User: How does a nanobody grip a surface where flexible, charged side chains surround a small hydrophobic patch? The target is a pentatricopeptide repeat-containing protein from Brassica, possibly just one domain.

Target: MIILLQGEVHRLWEDECKKKEKLEDDEYRNVISSLFKLDDVEGAEKVYGEWKPDGPKLDLSIPGLLISRFCAERNELKVGELMSSIGKKRNGMHLRMVRAL

Starting nanobody: QVQLVESGGGLVQPGGSLRLSCAASGISIRGNSVGWYRQAPGKQRELVARSNLSGNLYYADSVKGRFTISRDNDKSTVYLQMNSLKPEDTAVYYCNIRIVIIRTLRVVNSWGQGTQVTVSS

Here is the predicted structure of the unmutated complex.
Amino acid sequence: MIILLQGEVHRLWEDECKKKEKLEDDEYRNVISSLFKLDDVEGAEKVYGEWKPDGPKLDLSIPGLLISRFCAERNELKVGELMSSIGKKRNGMHLRMVRAL
Amino acid sequence: QVQLVESGGGLVQPGGSLRLSCAASGISIRGNSVGWYRQAPGKQRELVARSNLSGNLYYADSVKGRFTISRDNDKSTVYLQMNSLKPEDTAVYYCNIRIVIIRTLRVVNSWGQGTQVTVSS
């Protein structure tokens, strides 16, 4: 009885903690832009990595923020990685849309 | 810590106007999504108007052209100008601020206690 009750409370807590409100694309853009204004490039990249585009069209202005910053820094490696990441974001978006059906 | 206090509600005749205010304390409304919701008795709370982070305005179809959301960031105050009021607009109106925590990406919604709007002959 006590073990079952504790397990049920733990499961309910995990479910509640996993309920994460989805951010809109304009919210991701604003967070990334704000982190760049604070010169927190690592933070901006981390948020971009967590971004799950909200279809049906991919908002290219979001990777554009990072590409523009790294172009200004002449960081060709990062620009190339970002360009290739656009395809990954598009594929992930399409997969999520298919699974939602 | 974040508190929202609505005011400006009351009884008004059909076709009348009211201006709702929502004073925010404990946070600046600058750079946050703000909105007005309403709930009539026995119905679900519904979005009436929202001013999002990009400055884009959204209105429910039932209020388009009659209601205007605005904000004064210096006074940390959100407004809802309601014109051409109808009996169907009768509800408790709630102010909302939607906050995204930059470091965690979690959303915090803060709500006021509500102000009653009654449109009756």

Model: It must cover nonpolar groups without burying charges unpaired. All structures and binding outcomes here are computational estimates, with no measurement behind them. Numbering is sequential along each chain, not an antibody scheme.

The nanobody's CDR3 loop covers the target's hydrophobic Leu23, Val31, Leu35 and Val47 and meets its acidic Glu21 and Glu27. CDR2 lies against target Asp26, Glu27 and Asn30.

User: Nanobody Val107, in CDR3, rests against target Glu21. In what direction, if any, would Val107 to Lys move binding?

Model: Downward, by prediction. No reliable pose emerges, so the new contacts are unknown. Lysine complements the nearby acids in charge, but may be too long for this spot.

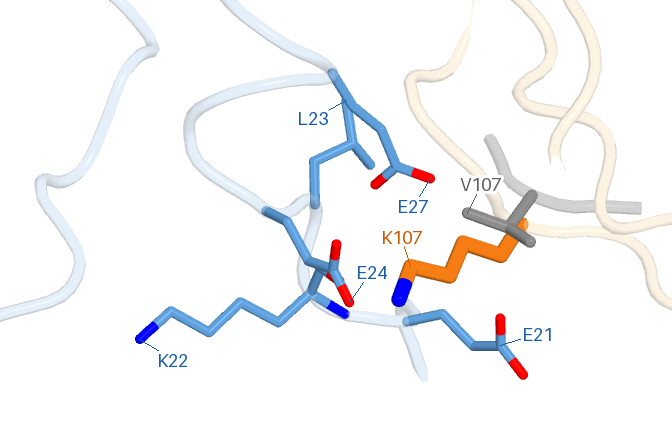
Val107 to Lys is overlaid on the earlier pose near target Glu21 and Glu27, with the old side chain gray, the new one orange and target residues blue. Throughout, dashed lines are the polar contacts of just the one model drawn; the description keeps to bonds found in a majority of the models.

User: Ser54 in CDR2 grazes target Asp26 and Arg29. What's the effect of Ser54 to Thr?

Model: Neutral, as computed. Threonine brushes the same residues, so its extra methyl apparently adds little. The starting sequence remains the working design, the one each candidate is built on and compared with.

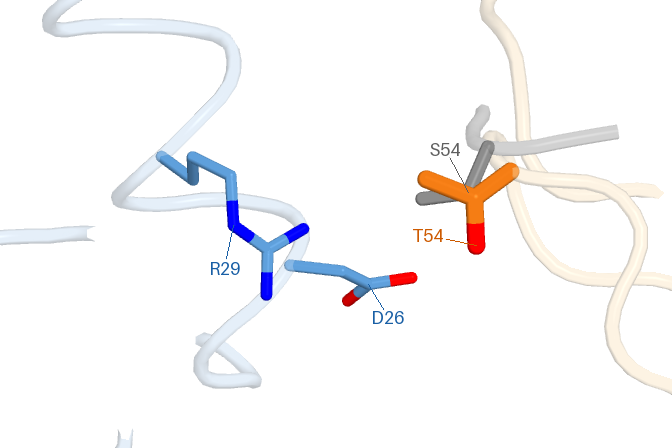
Ser54 to Thr is shown beside target Asp26 and Arg29.

User: In CDR2, Arg50 has no steady partner and Leu53 touches target Glu27 and Asn30. In CDR3, Ile102 touches target Val31 and Leu35. What do Arg50 to Phe, Leu53 to Tyr and Ile102 to Phe together do to affinity?

Model: They reduce predicted affinity, leaving the placement uncertain. Rings may fit poorly where aliphatic side chains sat, but no single substitution can be blamed.

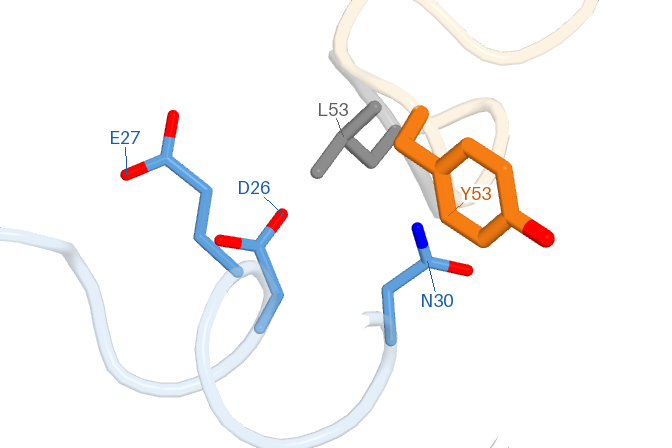
Leu53 to Tyr is overlaid on the earlier pose near target Asp26, Glu27 and Asn30.

User: The next candidate combines Leu53 to Asn, Val107 to His and Val100 to Tyr, replacing a CDR3 valine that lies on target Leu23 and Glu27. Is it a stronger binder than the working design?

Model: No, it is predicted to be far weaker, with no dependable pose. Lost nonpolar contact in CDR2 or crowding in CDR3 could each contribute.

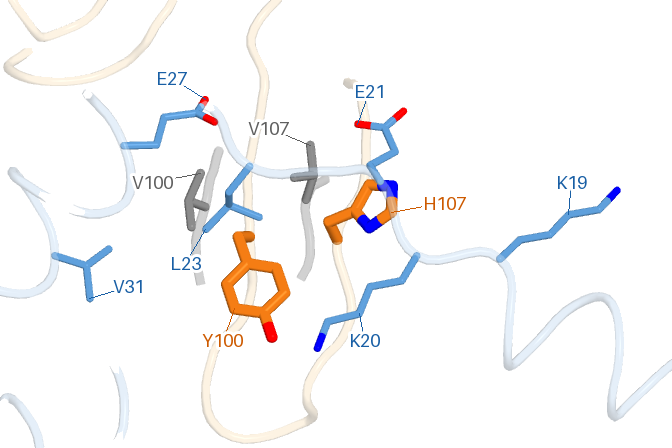
Val100 to Tyr and Val107 to His are overlaid on the earlier pose near target Glu21, Leu23 and Glu27.

User: Back beside target Glu21, which way would Val107 to Trp alone move binding?

Model: Sharply downward in the prediction, and the nanobody cannot be placed with confidence. Together with the lysine result, this suggests limited room here.

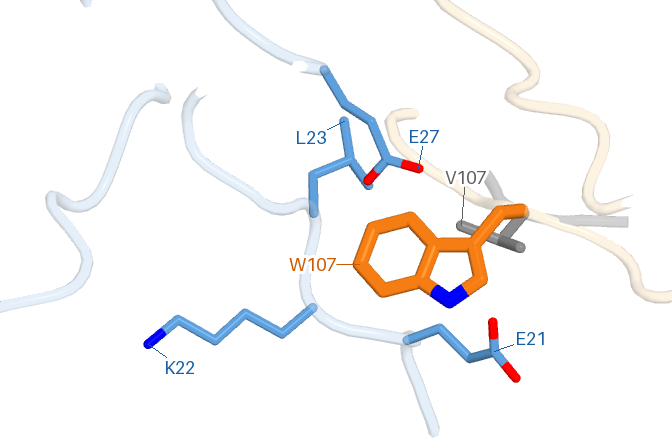
Val107 to Trp is overlaid on the earlier pose near target Glu21, Lys22 and Leu23.

User: What's the effect of Ile102 to Asp, at the contact with target Val31 and Leu35?

Model: Negative, as modelled, with no clear binding arrangement. A carboxylate probably pays to shed water against these nonpolar residues and gets little back. The working design is still the original.

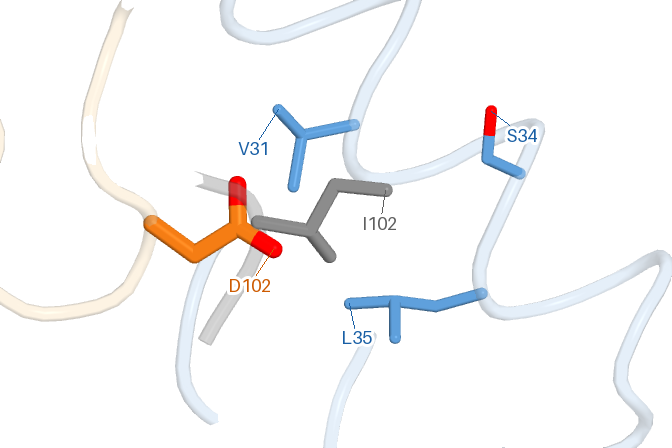
Ile102 to Asp is overlaid on the earlier pose near target Val31, Ser34 and Leu35.

User: What does Val107 to Ala, again at the contact with target Glu21, do to affinity?

Model: It raises predicted affinity and joins the working design. Ala107 forms a backbone-to-backbone hydrogen bond with target Glu21, and the pose shifts. Nanobody Arg98 gains packing and a salt bridge with target Glu24, while nanobody Arg106 settles against target Lys20. The smaller side chain probably lets the backbones approach, which would also explain why lysine and tryptophan fare poorly.

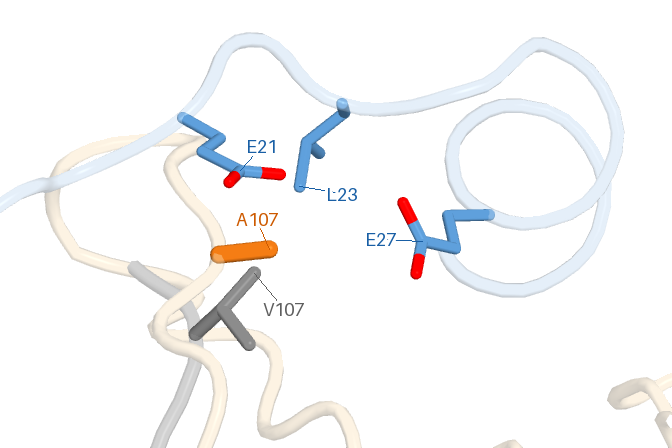
Val107 to Ala is shown with target Glu21, Leu23 and Glu27.

User: Nanobody Ser54 now hydrogen-bonds to target Arg29. In CDR3, Leu105 touches target Leu23, Val47 and Glu50, and Val108 touches target Lys20. Is a candidate with Ser54 to His, Leu105 to Ile and Val108 to Ile stronger?

Model: No, it is expected to be far weaker, and its contacts are unresolved. Branching nearer the backbone could spoil the fit at position 105, though the other substitutions may matter too.

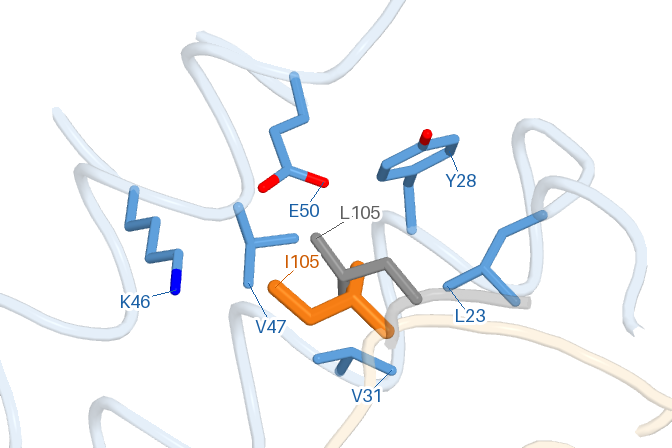
Leu105 to Ile is shown among target Leu23, Val31, Val47 and Glu50.

User: In what direction would Arg106 to Trp, at CDR3's contact with target Lys20, move binding?

Model: Downward, by prediction. Tryptophan keeps that contact and also reaches target Glu21 and Lys22, so the contacts don't explain the loss. Touching more of the target is no guarantee of improvement.

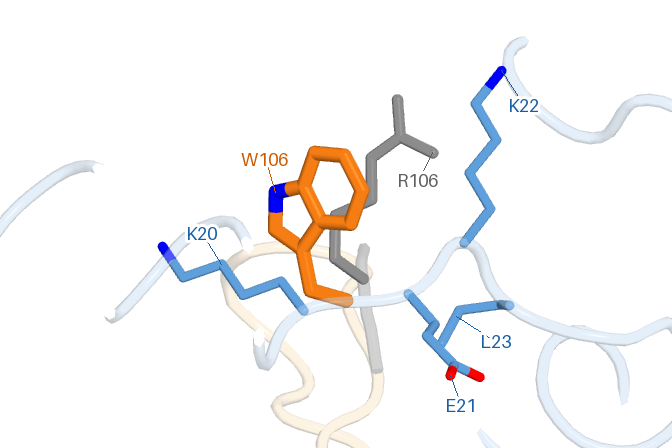
Arg106 to Trp is shown beside target Lys20, Glu21 and Lys22.

User: Asn109 in CDR3 hydrogen-bonds to target Glu21. What's the effect of Asn109 to Leu together with Ser54 to Tyr and Arg106 to His, at the contacts with target Arg29 and Lys20?

Model: Positive, as computed, so all three carry forward. Tyr54 lies against target Asp26 and Arg29 and hydrogen-bonds to target Asp59. His106 stays on target Lys20, and Leu109 rests against target Glu21.

The pose shifts at some cost: nanobody Arg98 loses its salt bridge to target Glu21 and its packing against Glu27, and nanobody Val108 leaves target Lys20. The new packing may outweigh those losses, but the credit belongs to the set.

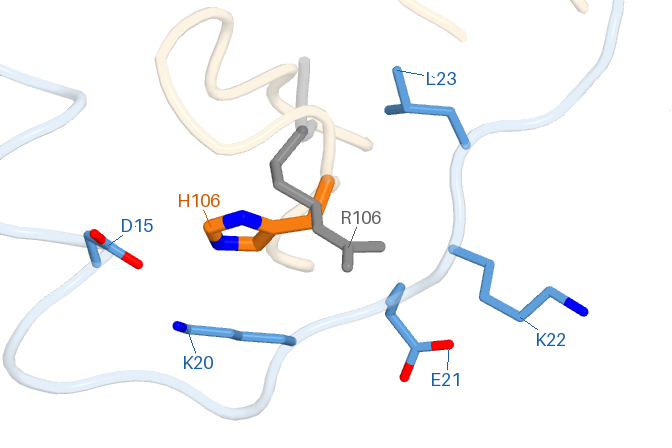
Arg106 to His is shown with target Asp15, Lys20, Glu21 and Lys22.

User: Nanobody Leu105 still touches target Leu23, Val47 and Glu50. What does Leu105 to Val do to affinity?

Model: It greatly reduces predicted affinity, and no convincing pose remains. Valine is also hydrophobic, but shorter and branched nearer the backbone, so the patch seems to need leucine's reach and shape. The earlier isoleucine candidate fits that reading.

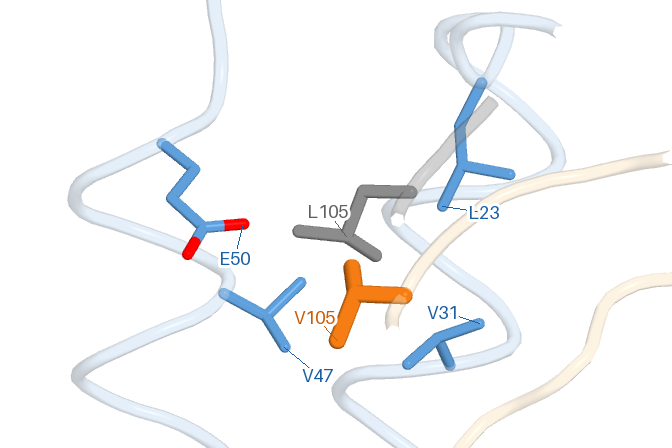
Leu105 to Val is shown among target Leu23, Val31, Val47 and Glu50.

User: Arg98 in CDR3 forms salt bridges with target Glu24 and Glu27 and hydrogen-bonds to the backbone of target Lys22. Nanobody Val100 covers target Leu23 and Glu27, and nanobody Leu109 meets target Glu21. Do Arg98 to Lys, Val100 to Arg and Leu109 to Gly make a stronger binder?

Model: No, a far weaker one by prediction, with no trustworthy pose despite the added positive charge. Lysine offers fewer hydrogen bonds, arginine brings charge to a partly nonpolar contact, and glycine removes packing. Any of these could be responsible.

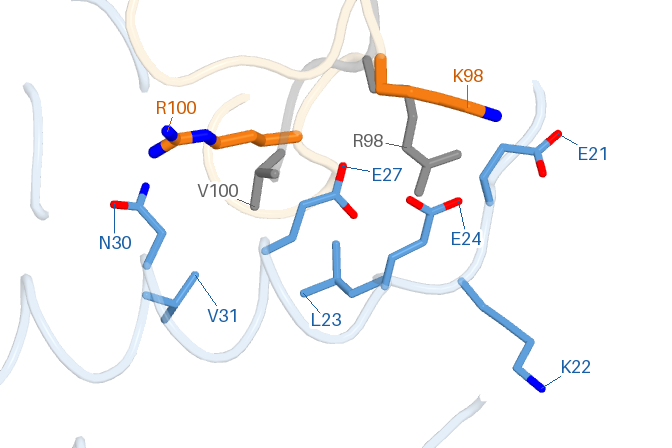
Arg98 to Lys and Val100 to Arg are overlaid on the earlier pose near target Leu23, Glu24 and Glu27.

User: Which way would Arg98 to Phe alone, beside those same target acids, move binding?

Model: Steeply downward, as modelled. The new contacts cannot be assigned, but a phenyl ring supplies neither salt bridges nor that hydrogen bond. This suggests arginine's polar network anchors the loop.

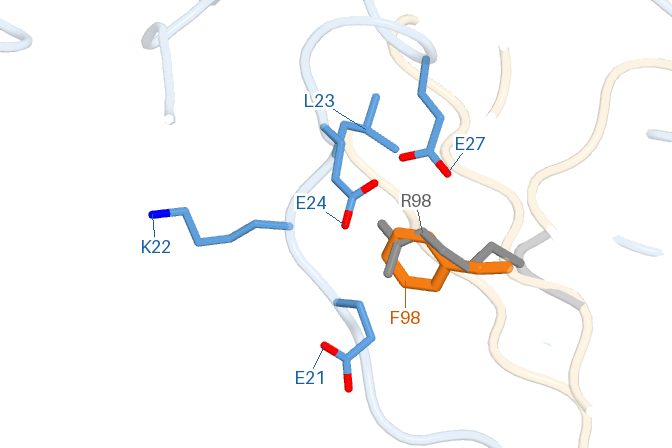
Arg98 to Phe is overlaid on the earlier pose near target Lys22, Glu24 and Glu27.

User: Nanobody Gly26, in CDR1, has no steady contact with the target. What's the effect of Gly26 to Arg?

Model: Neutral in the prediction, so glycine stays. Arginine finds no consistent partner either, probably because it sits too far from the target.

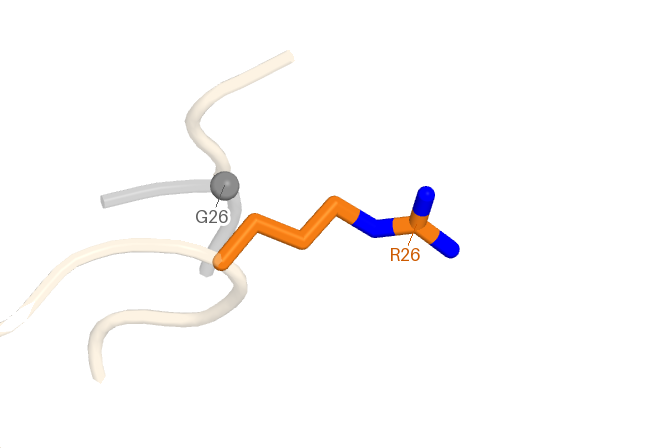
Gly26 to Arg is shown with no target residue close enough to draw.

User: Nanobody Tyr54 contacts target Asp26, Arg29 and Asp59. In CDR3, His106 touches target Lys20, and Val108 skims target Lys18 and Lys19. What do Tyr54 to Phe, His106 to Tyr and Val108 to Ile do to affinity?

Model: They reduce computed affinity severely and leave the pose undetermined. The missing hydroxyl at position 54 or the added bulk in CDR3 might be the cause, but this candidate cannot separate them.

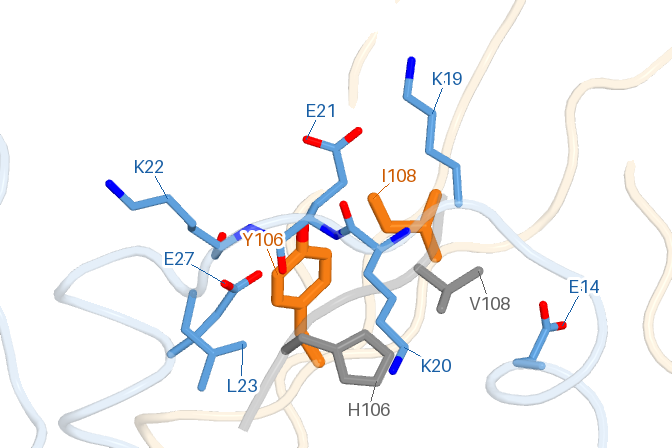
His106 to Tyr and Val108 to Ile are overlaid on the earlier pose near target Lys19, Lys20 and Glu21.

User: Asn52 in CDR2 rests against target Asp26. Is the Asn52 to Arg candidate stronger than the working design?

Model: Yes, it is predicted to be stronger, and the substitution is kept. The pose shifts, and Arg52 forms salt bridges with target Glu24 and Asp26. Unlike the arginine in CDR1, this one has acids within reach, which probably explains the gain.

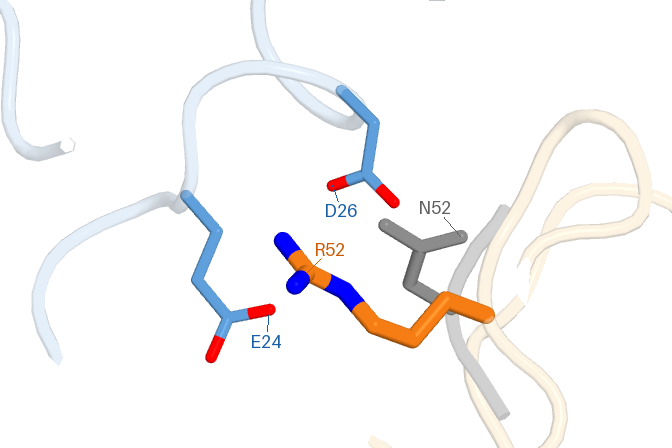
Asn52 to Arg is shown with target Glu24 and Asp26.

User: Which design is best overall?

Model: The one carrying Asn52 to Arg, Ser54 to Tyr, Arg106 to His, Val107 to Ala and Asn109 to Leu. It is predicted to bind far better than the start, with moderate confidence in the modelled interface.

Its sequence: QVQLVESGGGLVQPGGSLRLSCAASGISIRGNSVGWYRQAPGKQRELVARSRLYGNLYYADSVKGRFTISRDNDKSTVYLQMNSLKPEDTAVYYCNIRIVIIRTLHAVLSWGQGTQVTVSS

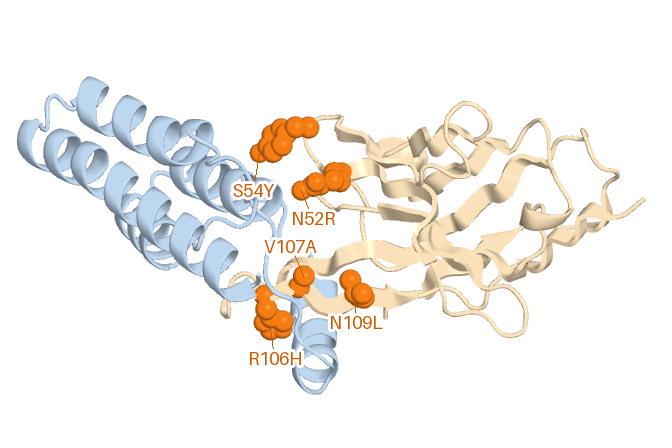
The whole final complex shows the target in pale blue and the nanobody in pale orange, with side chains that differ from the start as orange spheres.

User: What does this target want from a binder?

Model: The predictions favor arginines placed directly against its acids. Nanobody Arg98 pairs with target Glu24 and Glu27, and nanobody Arg52 with target Glu24 and Asp26. Nanobody Arg50, initially without a steady partner, also ends up paired with target Glu24.

They favor keeping aliphatic side chains on the hydrophobic patch: nanobody Val100, Ile102 and especially Leu105, over target Leu23, Val31 and Val47. They also favor a small residue at position 107, where alanine's backbone bonds to target Glu21. Around these, nanobody Leu53 lies along the target helix, while nanobody Tyr54, His106 and Leu109 are supported only as a group.

They argue against long or bulky side chains at nanobody position 107, tryptophan at 106, an acid at 102, shortening Leu105 and trading Arg98 for a nonpolar ring. Extra positive charge is expected to help only where it both fits and reaches an acid.